The target is a thiol:disulfide interchange protein DsbD N-terminal domain-containing protein from Methylomonas.

Target sequence: MALGLAFAALAATWAEDTQPLLQPDDAFQFSAELVGRDTLALSWDIADGYYLYRQKFKFAAKTADIVIDVPSFPTGQNRQDPQFGNVEIFRERLELVLPFQRRSAAGETLNLEVTYQGCADIGVCYLPIRKTIGFDLPEAAARPE

Starting binder sequence: MNVVYDSENGLIVVFEDENGNILAYYIDKSKYGLEELEDEKEIIYDDPDYFVLTIKITKVDGGYDFEAEIEYR

Co-folded model of the target and the binder:
Amino acid sequence: MALGLAFAALAATWAEDTQPLLQPDDAFQFSAELVGRDTLALSWDIADGYYLYRQKFKFAAKTADIVIDVPSFPTGQNRQDPQFGNVEIFRERLELVLPFQRRSAAGETLNLEVTYQGCADIGVCYLPIRKTIGFDLPEAAARPE
Amino acid sequence: MNVVYDSENGLIVVFEDENGNILAYYIDKSKYGLEELEDEKEIIYDDPDYFVLTIKITKVDGGYDFEAEIEYR
Repeated sequence: MALGLAFAALAATWAEDTQPLLQPDDAFQFSAELVGRDTLALSWDIADGYYLYRQKFKFAAKTADIVIDVPSFPTGQNRQDPQFGNVEIFRERLELVLPFQRRSAAGETLNLEVTYQGCADIGVCYLPIRKTIGFDLPEAAARPE
Repeated sequence: MNVVYDSENGLIVVFEDENGNILAYYIDKSKYGLEELEDEKEIIYDDPDYFVLTIKITKVDGGYDFEAEIEYR
């Protein structure tokens, strides 16, 4: 029953006019591109002094006729994390390929929710970041192949 | 501890949870109408997988103050 007792027990002094914490979109610069008909190329540029947890990535298709396949992750680095124990992390740049299957050739919009989580090396961790991205997928009969 | 990094587009609020972890959360100013804030506003972020975060943001002279409470699922 004793929740919330530790709100302001000790304040770390942070100099406001020095190295501010980066906004999450600056620390983890996410981008996505549709490749061909059935693949997303996802990437994160990760600022120096920041990292992303491999194990905290989630991908959820919000489009009923789309099934997300297994993403292709590169090998990360091992880290002993104060919050999560032994984890795998990414630094600098992460690129991965996310194949998906369409159950219908009809034109539709792929809506994908991407979740990721990372920290600054100074010991501050962002709460999970959720991005929703969309791609218009044309009808298969409309393609020249 | 409660620290605010105030930028053009949003706030980064930094707070300590009950386990001593130092956490950061980004609050978009336009999404939550913070630029028009006259007094205070409560934001509840219900993450279905991890936590419920309650943030009370108060307009103060020259910026913003906040209180945060996180309850893990």

All structures and binding outcomes here are computed predictions, not measurements.

Trial 1 applies N9D+N21F+I70V+R73K to the starting binder, the initial baseline. Binder Asn21, on strand 3, rests against target Gln83, and Ile70 grazes target Leu127; Asn9 and Arg73 make no lasting contact. The variant ranks higher, and all four substitutions enter the baseline. Phe21 covers target Pro82 as well as Gln83. Elsewhere, binder Tyr50 picks up target Thr115, while binder Val3 leaves target Trp14. The broad aromatic face of Phe21 is a plausible source of the gain, though it is not tested alone.

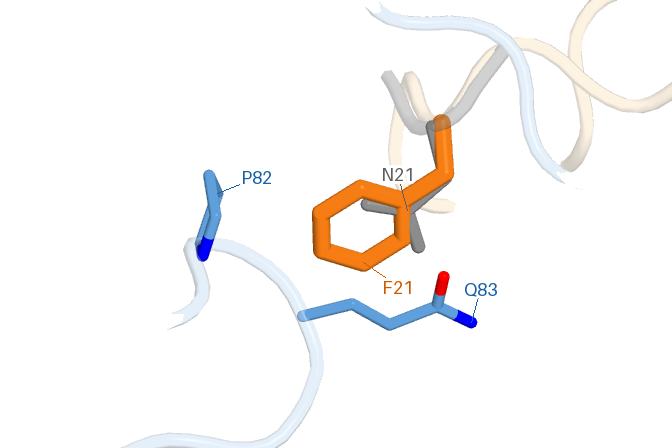
N21F beside target Pro82 and Gln83, with the old side chain gray, the new one orange and target residues blue. Throughout, dashed lines are the polar contacts of just the one model drawn; some don't hold up in repeat predictions, and the text doesn't count them.

Trial 2 is I22F+A24L+D47Y+F51Y. Binder Ile22 and Ala24 attach strand 3 to the target through backbone hydrogen bonds, both to Cys125 and Ala24 also to Leu127, while lying against target Val124 and Tyr126, respectively. Binder Asp47 forms a salt bridge with target Arg130, and Phe51 covers target Leu127 and Pro128. The variant underperforms badly in silico. No reliable complex emerges; one possibility is that larger side chains hold the two backbones too far apart to pair.

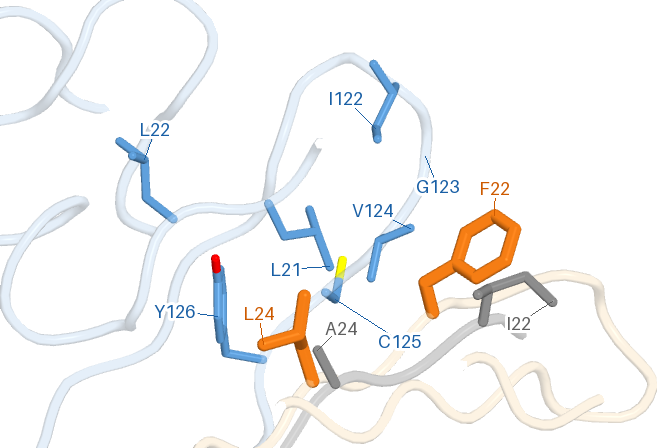
A24L and I22F laid onto the baseline pose, near target Leu21, Val124, Cys125 and Tyr126.

Trial 3, I22V+A24V, changes only the two binder residues that pair with the backbone of target Cys125. It comes out far behind in the prediction and cannot be placed with confidence. Valine removes a carbon at position 22 and adds a branch close to the backbone at 24, so either thinner packing or crowding could be responsible.

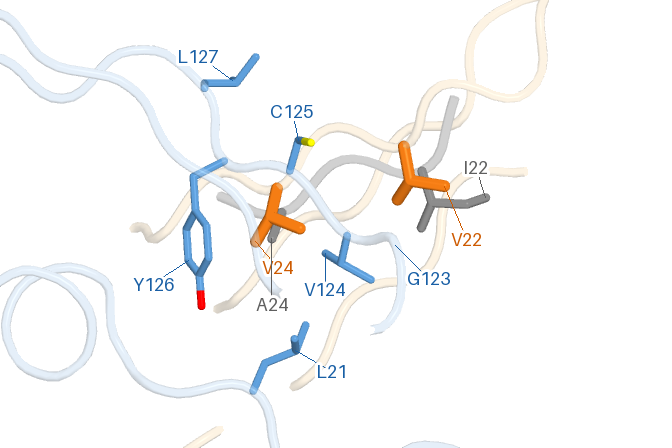
A24V and I22V with target Leu21 and the stretch from Gly123 to Leu127.

In trial 4, Y26L+L53A, binder Tyr26 starts out hydrogen-bonded to target Gln23 and nestled against Gln23 and Pro24, while Leu53 on strand 5 meets target Leu127. The pair ranks much lower. Its binding geometry is uncertain, but a leucine side chain cannot hydrogen-bond and alanine has little reach, so two separate patches may suffer at once.

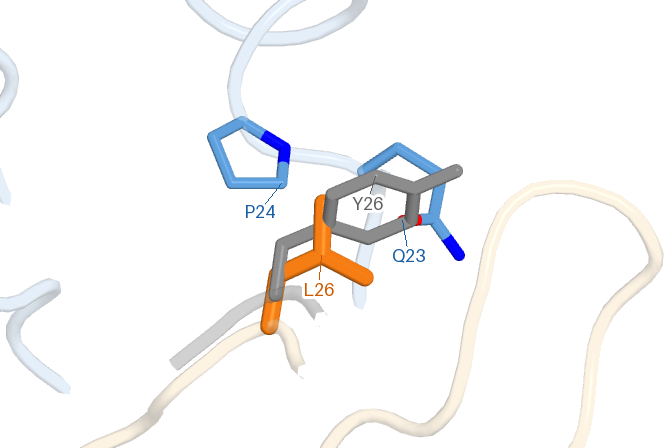
Y26L beside target Gln23 and Pro24.

Trial 5 combines I22F+A24P+Y25I+F51Y. Binder Ile22 and Ala24 supply the backbone pairing, and the rings of Tyr25 and Phe51 both lean on target Leu127. The set is predicted to weaken binding greatly. Binder Pro24 touches target Leu21, Val124 and Tyr126, but the backbone hydrogen bonds are gone, and Phe22 and Ile25 only skim the surface. Tyr51 keeps the old contacts. Proline has no amide hydrogen to donate, which probably contributes to the broken pairing.

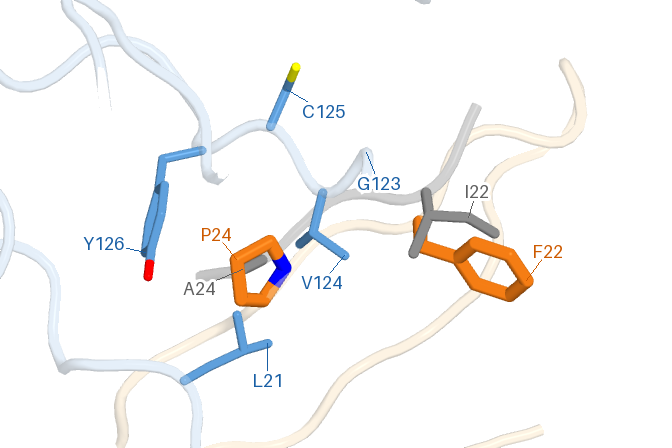
A24P and I22F with target Leu21 and Gly123 through Tyr126.

Trial 6 makes I12T+F15M+I22L+L23A. Binder Ile12, on strand 2, contacts target Leu21 and Gln23, and Ile22 sits on target Val124. Binder Phe15 and Leu23 touch only lightly, around target Leu127. This variant falls far behind in the prediction. Leu22 preserves the packing and backbone bond, but Thr12 hardly reaches the target and Met15 has no lasting contact. The binder shifts, bringing its Tyr45 to target Leu127 and Pro128 and losing both salt bridges to Arg130. Smaller side chains at 12 and 23 may support the original seating less well.

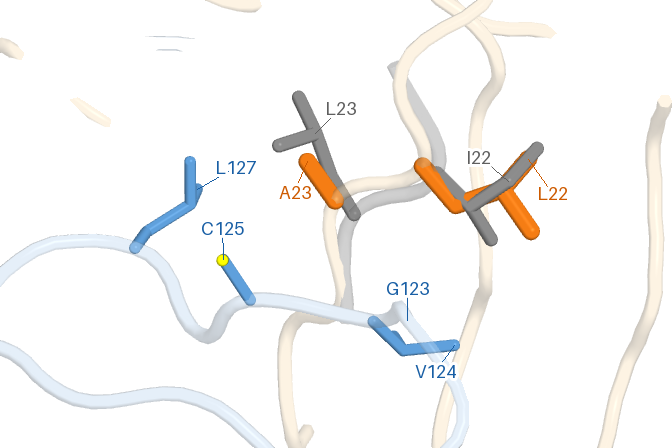
I22L and L23A near target Gly123, Val124, Cys125 and Leu127.

Trial 7, D47K+P48G, alters two binder neighbors of target Arg130: Asp47 pairs with its charge, and Pro48 lies against it. The design ranks far lower. Lys47 puts a positive charge beside the arginine, Gly48 loses contact, and binder Asp49 loses its own salt bridge to Arg130. Repulsion and a looser loop are likely causes, and a new hydrogen bond from binder Ser7 to target Gln23 does not compensate.

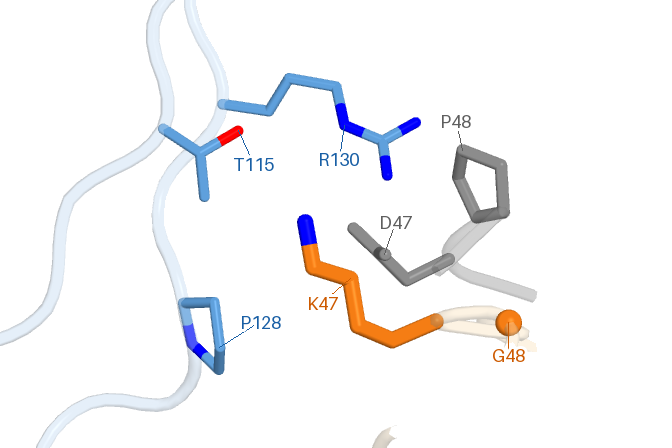
D47K and P48G with target Thr115, Pro128 and Arg130.

Trial 8 introduces I12D+A24F+F51A+L53I. Binder Ile12 lies on target Leu21 and Gln23, Ala24 pairs with the target backbone, and Phe51 and Leu53 share target Leu127. In silico, the variant underperforms by a wide margin. There is no dependable pose to inspect, but a charge beside leucine, a ring in alanine's place and reduced hydrophobic cover could each be costly.

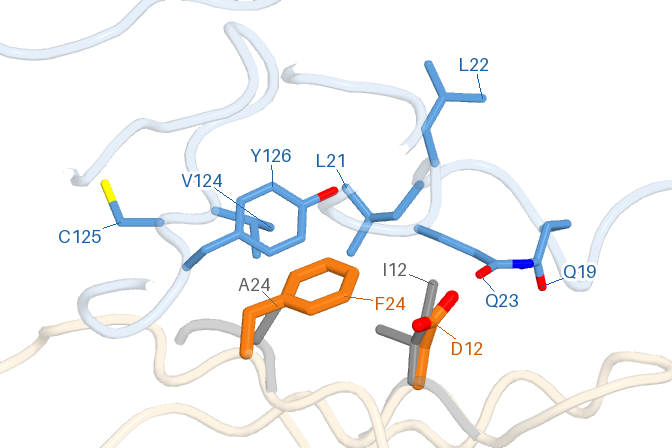
A24F and I12D laid onto the baseline pose, near target Leu21, Gln23, Val124 and Tyr126.

Trial 9 is V14F+D49H+V70L+Y72L. Binder Asp49 bridges to target Arg130, although it also lies near the negative target Glu113. The others make glancing contacts: Val14 with target Leu21 and Val124, Val70 with Leu127, and Tyr72 with Gln83 and Leu127. Predicted binding weakens sharply, and no convincing complex forms. Losing the acid may matter, as may repacking the binder's own strands.

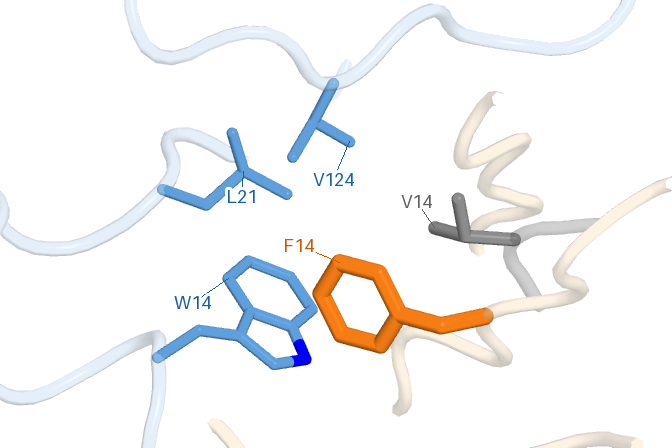
V14F near target Trp14, Leu21 and Val124.

Trial 10 tests Y25F+P48L+Y50F+F51Y. Binder Tyr25, Tyr50 and Phe51 together cover target Thr115, Leu127 and Pro128, and Pro48 meets target Arg130. The result ranks far below the baseline. In a shifted pose, Leu48 finds target Leu127, Phe25 merely brushes it, and Phe50 and Tyr51 have no stable partners. Even changes of one hydroxyl may disturb this aromatic patch, though replacing the loop proline could equally be the cause.

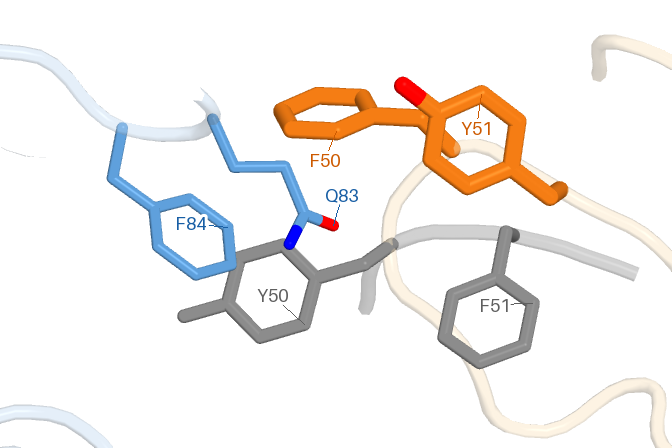
Y50F and F51Y with target Gln83 and Phe84, the old binder laid onto the new pose.

Trial 11, I22L+Y26N, changes two sites on binder strand 3, where Ile22 meets target Val124 and Cys125 and Tyr26 meets target Gln23 and Pro24. It underperforms heavily in silico. Yet Leu22 retains its contacts, and Asn26 still hydrogen-bonds to Gln23 and touches Pro24. Position 26 stops packing against Gln23, and binder Asp9 approaches the like-charged target Asp26, but Gln23 also gains contacts with binder Ser7 and Asp9. These changes do not readily explain so large a drop.

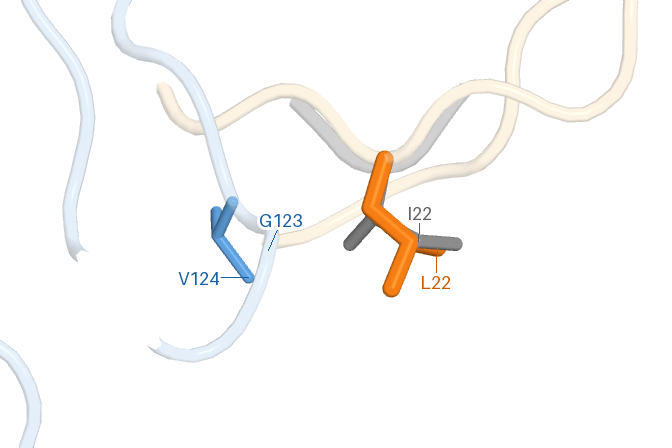
I22L beside target Gly123 and Val124.

Trial 12 makes D6S+D47Q. Binder Asp6 has no regular partner on the target, whereas Asp47 is salt-bridged to target Arg130. The prediction puts this variant far behind. Ser6 grazes target Gln19, and Gln47 hydrogen-bonds to Arg130. A neutral hydrogen bond seems a poor replacement for a charge pair, although an effect of D6S cannot be excluded.

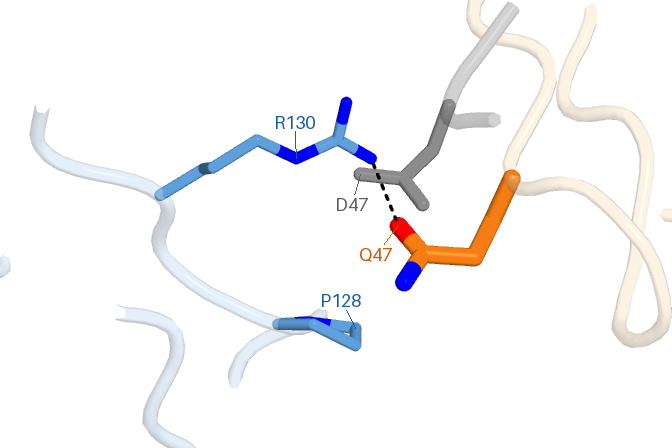
D47Q with target Pro128 and Arg130.

Trial 13, Y5N+D47W, replaces binder Tyr5, which rests on target Pro20, together with that same acidic partner of Arg130. It ranks much lower, and its placement is unresolved. Tryptophan cannot form the salt bridge, a limitation shared by the tyrosine, lysine and glutamine tried at 47, but the loss of the Tyr5 ring may also count.

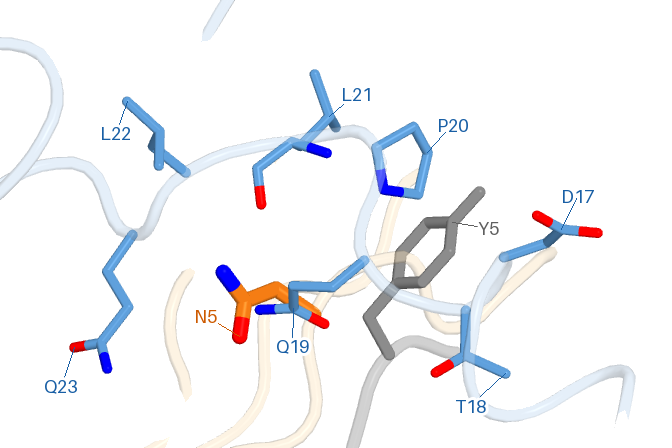
Y5N laid onto the baseline pose, along target Asp17 through Gln23.

Trial 14 is S7Y+Y26E. Binder Ser7, on strand 1, only just reaches target Gln23, while Tyr26 hydrogen-bonds to that glutamine and lies against it and target Pro24. The variant outperforms the baseline in silico, and both substitutions are carried forward. Tyr7 packs against Gln23 and hydrogen-bonds to the backbone of target Leu21, and Glu26 maintains the contacts of the tyrosine it replaces. Binder Asp9 gains a hydrogen bond to Gln23 and binder Leu23 settles onto target Leu127, though binder Ile12 leaves Leu21. Fuller engagement around target Gln23 probably explains the gain, but the two substitutions cannot be credited separately.

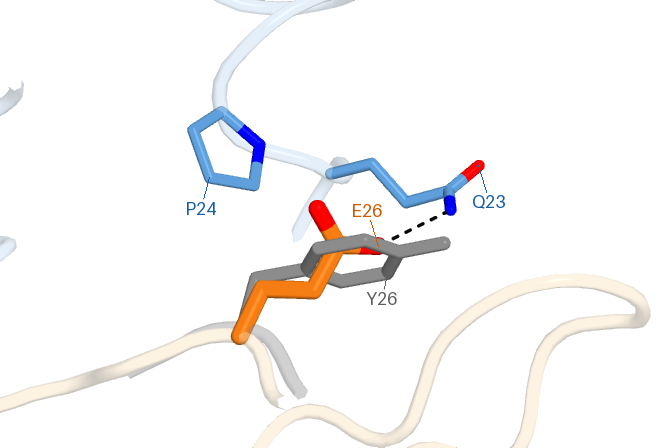
Y26E beside target Gln23 and Pro24.

In trial 15, F15Y+P48L, binder Phe15 begins at the fringe of target Leu127 and Pro48 against target Arg130. The pair is predicted to weaken binding severely and yields no trustworthy pose. Proline's rigidity may position the flanking binder residues Asp47 and Asp49, which would also fit trials 7 and 10. The added hydroxyl at 15 could be a separate problem.

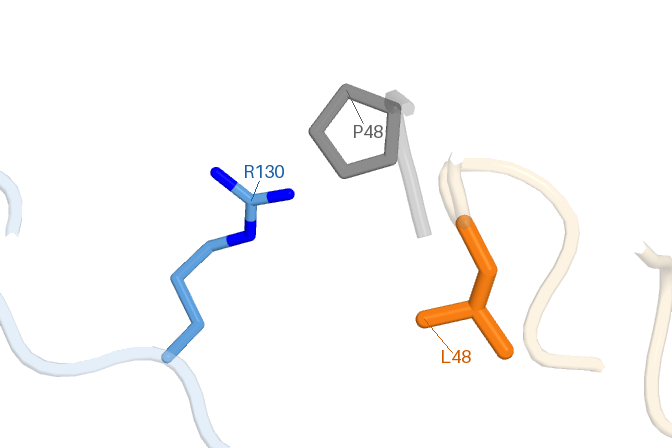
P48L laid onto the baseline pose, beside target Arg130.

Trial 16, Y5Q+Y7F, concerns binder strand 1. Tyr5 covers target Pro20 and Leu21, and Tyr7 bonds to the Leu21 backbone while touching target Gln23. The variant ranks about level, so the baseline stays. Phe7 keeps the packing but loses the hydrogen bond; Gln5 contacts Pro20 and Leu21 and makes its own bond to the Leu21 backbone. One hydrogen bond may simply stand in for the other.

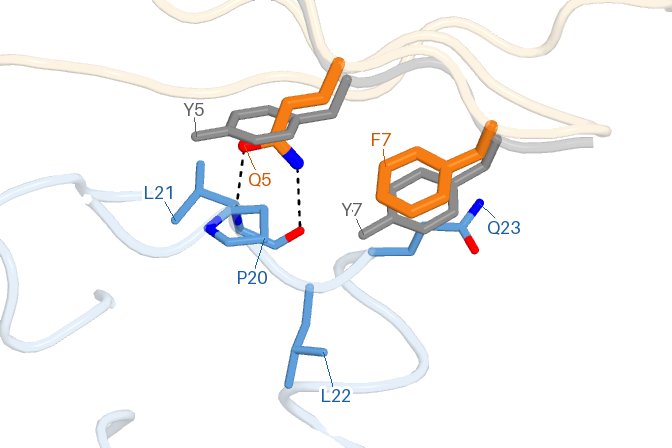
Y5Q and Y7F along target Pro20 through Gln23.

Trial 17 applies D9K+G10E where a binder loop enters strand 2. Asp9 hydrogen-bonds to target Gln23, and Gly10 lies just within its reach. The design comes out far behind in the prediction. Neither new residue holds a contact, and the binder moves, separating its Tyr7, Phe21 and Tyr25 from target Gln23, Pro82 and Leu127, respectively. Besides the lost hydrogen bond, the turn may depend on backbone angles that glycine adopts most easily.

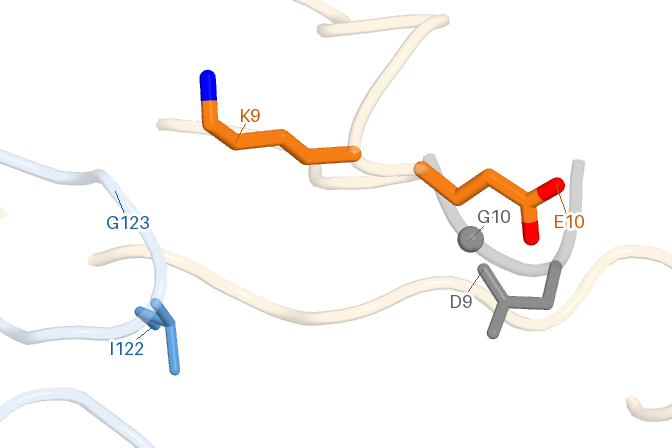
D9K and G10E with target Ile122 and Gly123, the old binder laid onto the new pose.

Trial 18, L23N+A24P, changes the middle of binder strand 3. Leu23 packs against target Leu127, and Ala24 bonds to the backbone of target Cys125 and Leu127. The variant ranks far lower, with no well-defined complex. As in trial 5, proline removes a backbone donor, and polar asparagine is probably a poor neighbor for Leu127.

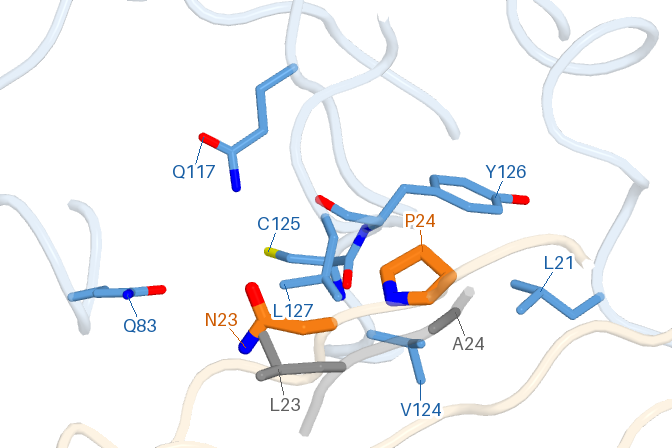
A24P and L23N laid onto the baseline pose, near target Leu21 and Val124 through Leu127.

Trial 19 combines I12M+I22T+A24S+F51E. Binder Ile12 touches target Gln23, Ile22 and Ala24 make the backbone pairing, and Phe51 covers target Leu127 and Pro128. It underperforms greatly in silico. Thr22 and Ser24 preserve the pairing, and Met12 spreads across target Leu21, Leu22 and Gln23. However, Glu51 scarcely meets the target, binder Tyr50 leaves target Thr115, and binder Asp49 moves away from target Arg130 and Glu113. A charge facing a nonpolar patch is a likely culprit, and intact backbone bonds appear insufficient on their own.

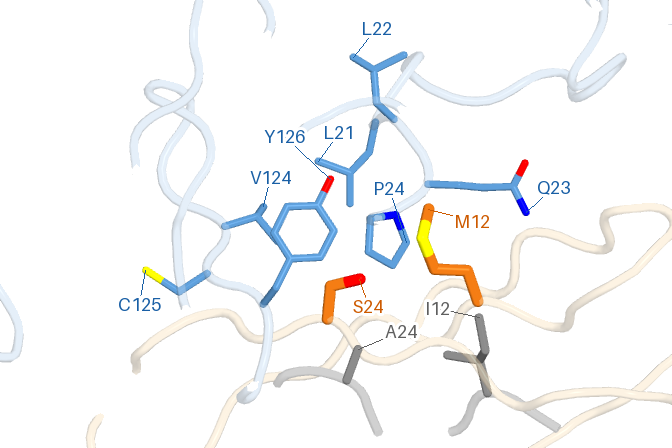
A24S and I12M with target Leu21 through Pro24 and Val124 through Tyr126.

The best design overall comes from trial 14. It carries S7Y+N9D+N21F+Y26E+I70V+R73K, ranks far higher than the starting binder, and has a confidently predicted interface.

Final binder sequence: MNVVYDYEDGLIVVFEDENGFILAYEIDKSKYGLEELEDEKEIIYDDPDYFVLTIKITKVDGGYDFEAEVEYK

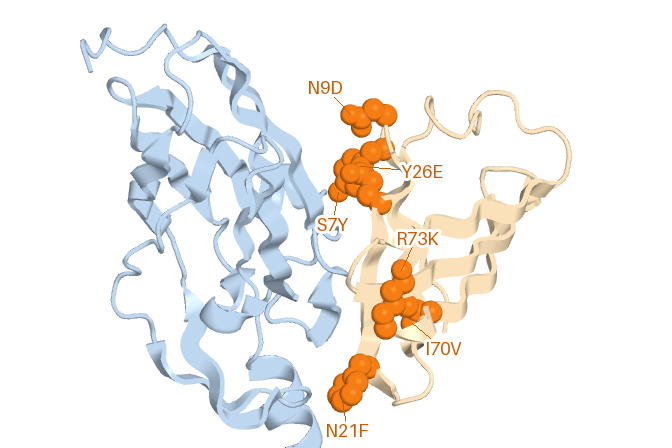
The final complex, with the target pale blue, the binder pale orange and side chains that differ from the start as orange spheres.

Because every trial changes several residues, preferences at single positions remain inferences. The predictions favor a binder strand whose backbone pairs with target Cys125 and Leu127, with isoleucine at binder position 22 against target Val124 and a small alanine at 24 against target Tyr126. Around it, they favor hydrophobic cover for target Leu127 and Pro128, supplied by binder Leu23, Tyr25, Tyr50, Phe51 and Leu53, and an aromatic ring at 21 for target Pro82 and Gln83.

Opposite target Arg130, the favored arrangement is acidic binder residues at 47 and 49 with proline between them. The target stretch from Pro20 to Pro24 allows more variety, with a mixture of packing and hydrogen bonds: binder Tyr5 and Tyr7, or Gln5 and Phe7, supported by Asp9, Ile12 and Glu26.

The predictions disfavor designs with bulk or proline at binder position 24, a replacement for Ile22, loss of either acid facing Arg130, or a small or charged residue at 51. They also favor leaving binder Gly10 and Pro48 in place, probably because these shape the loops that present their neighbors to the target.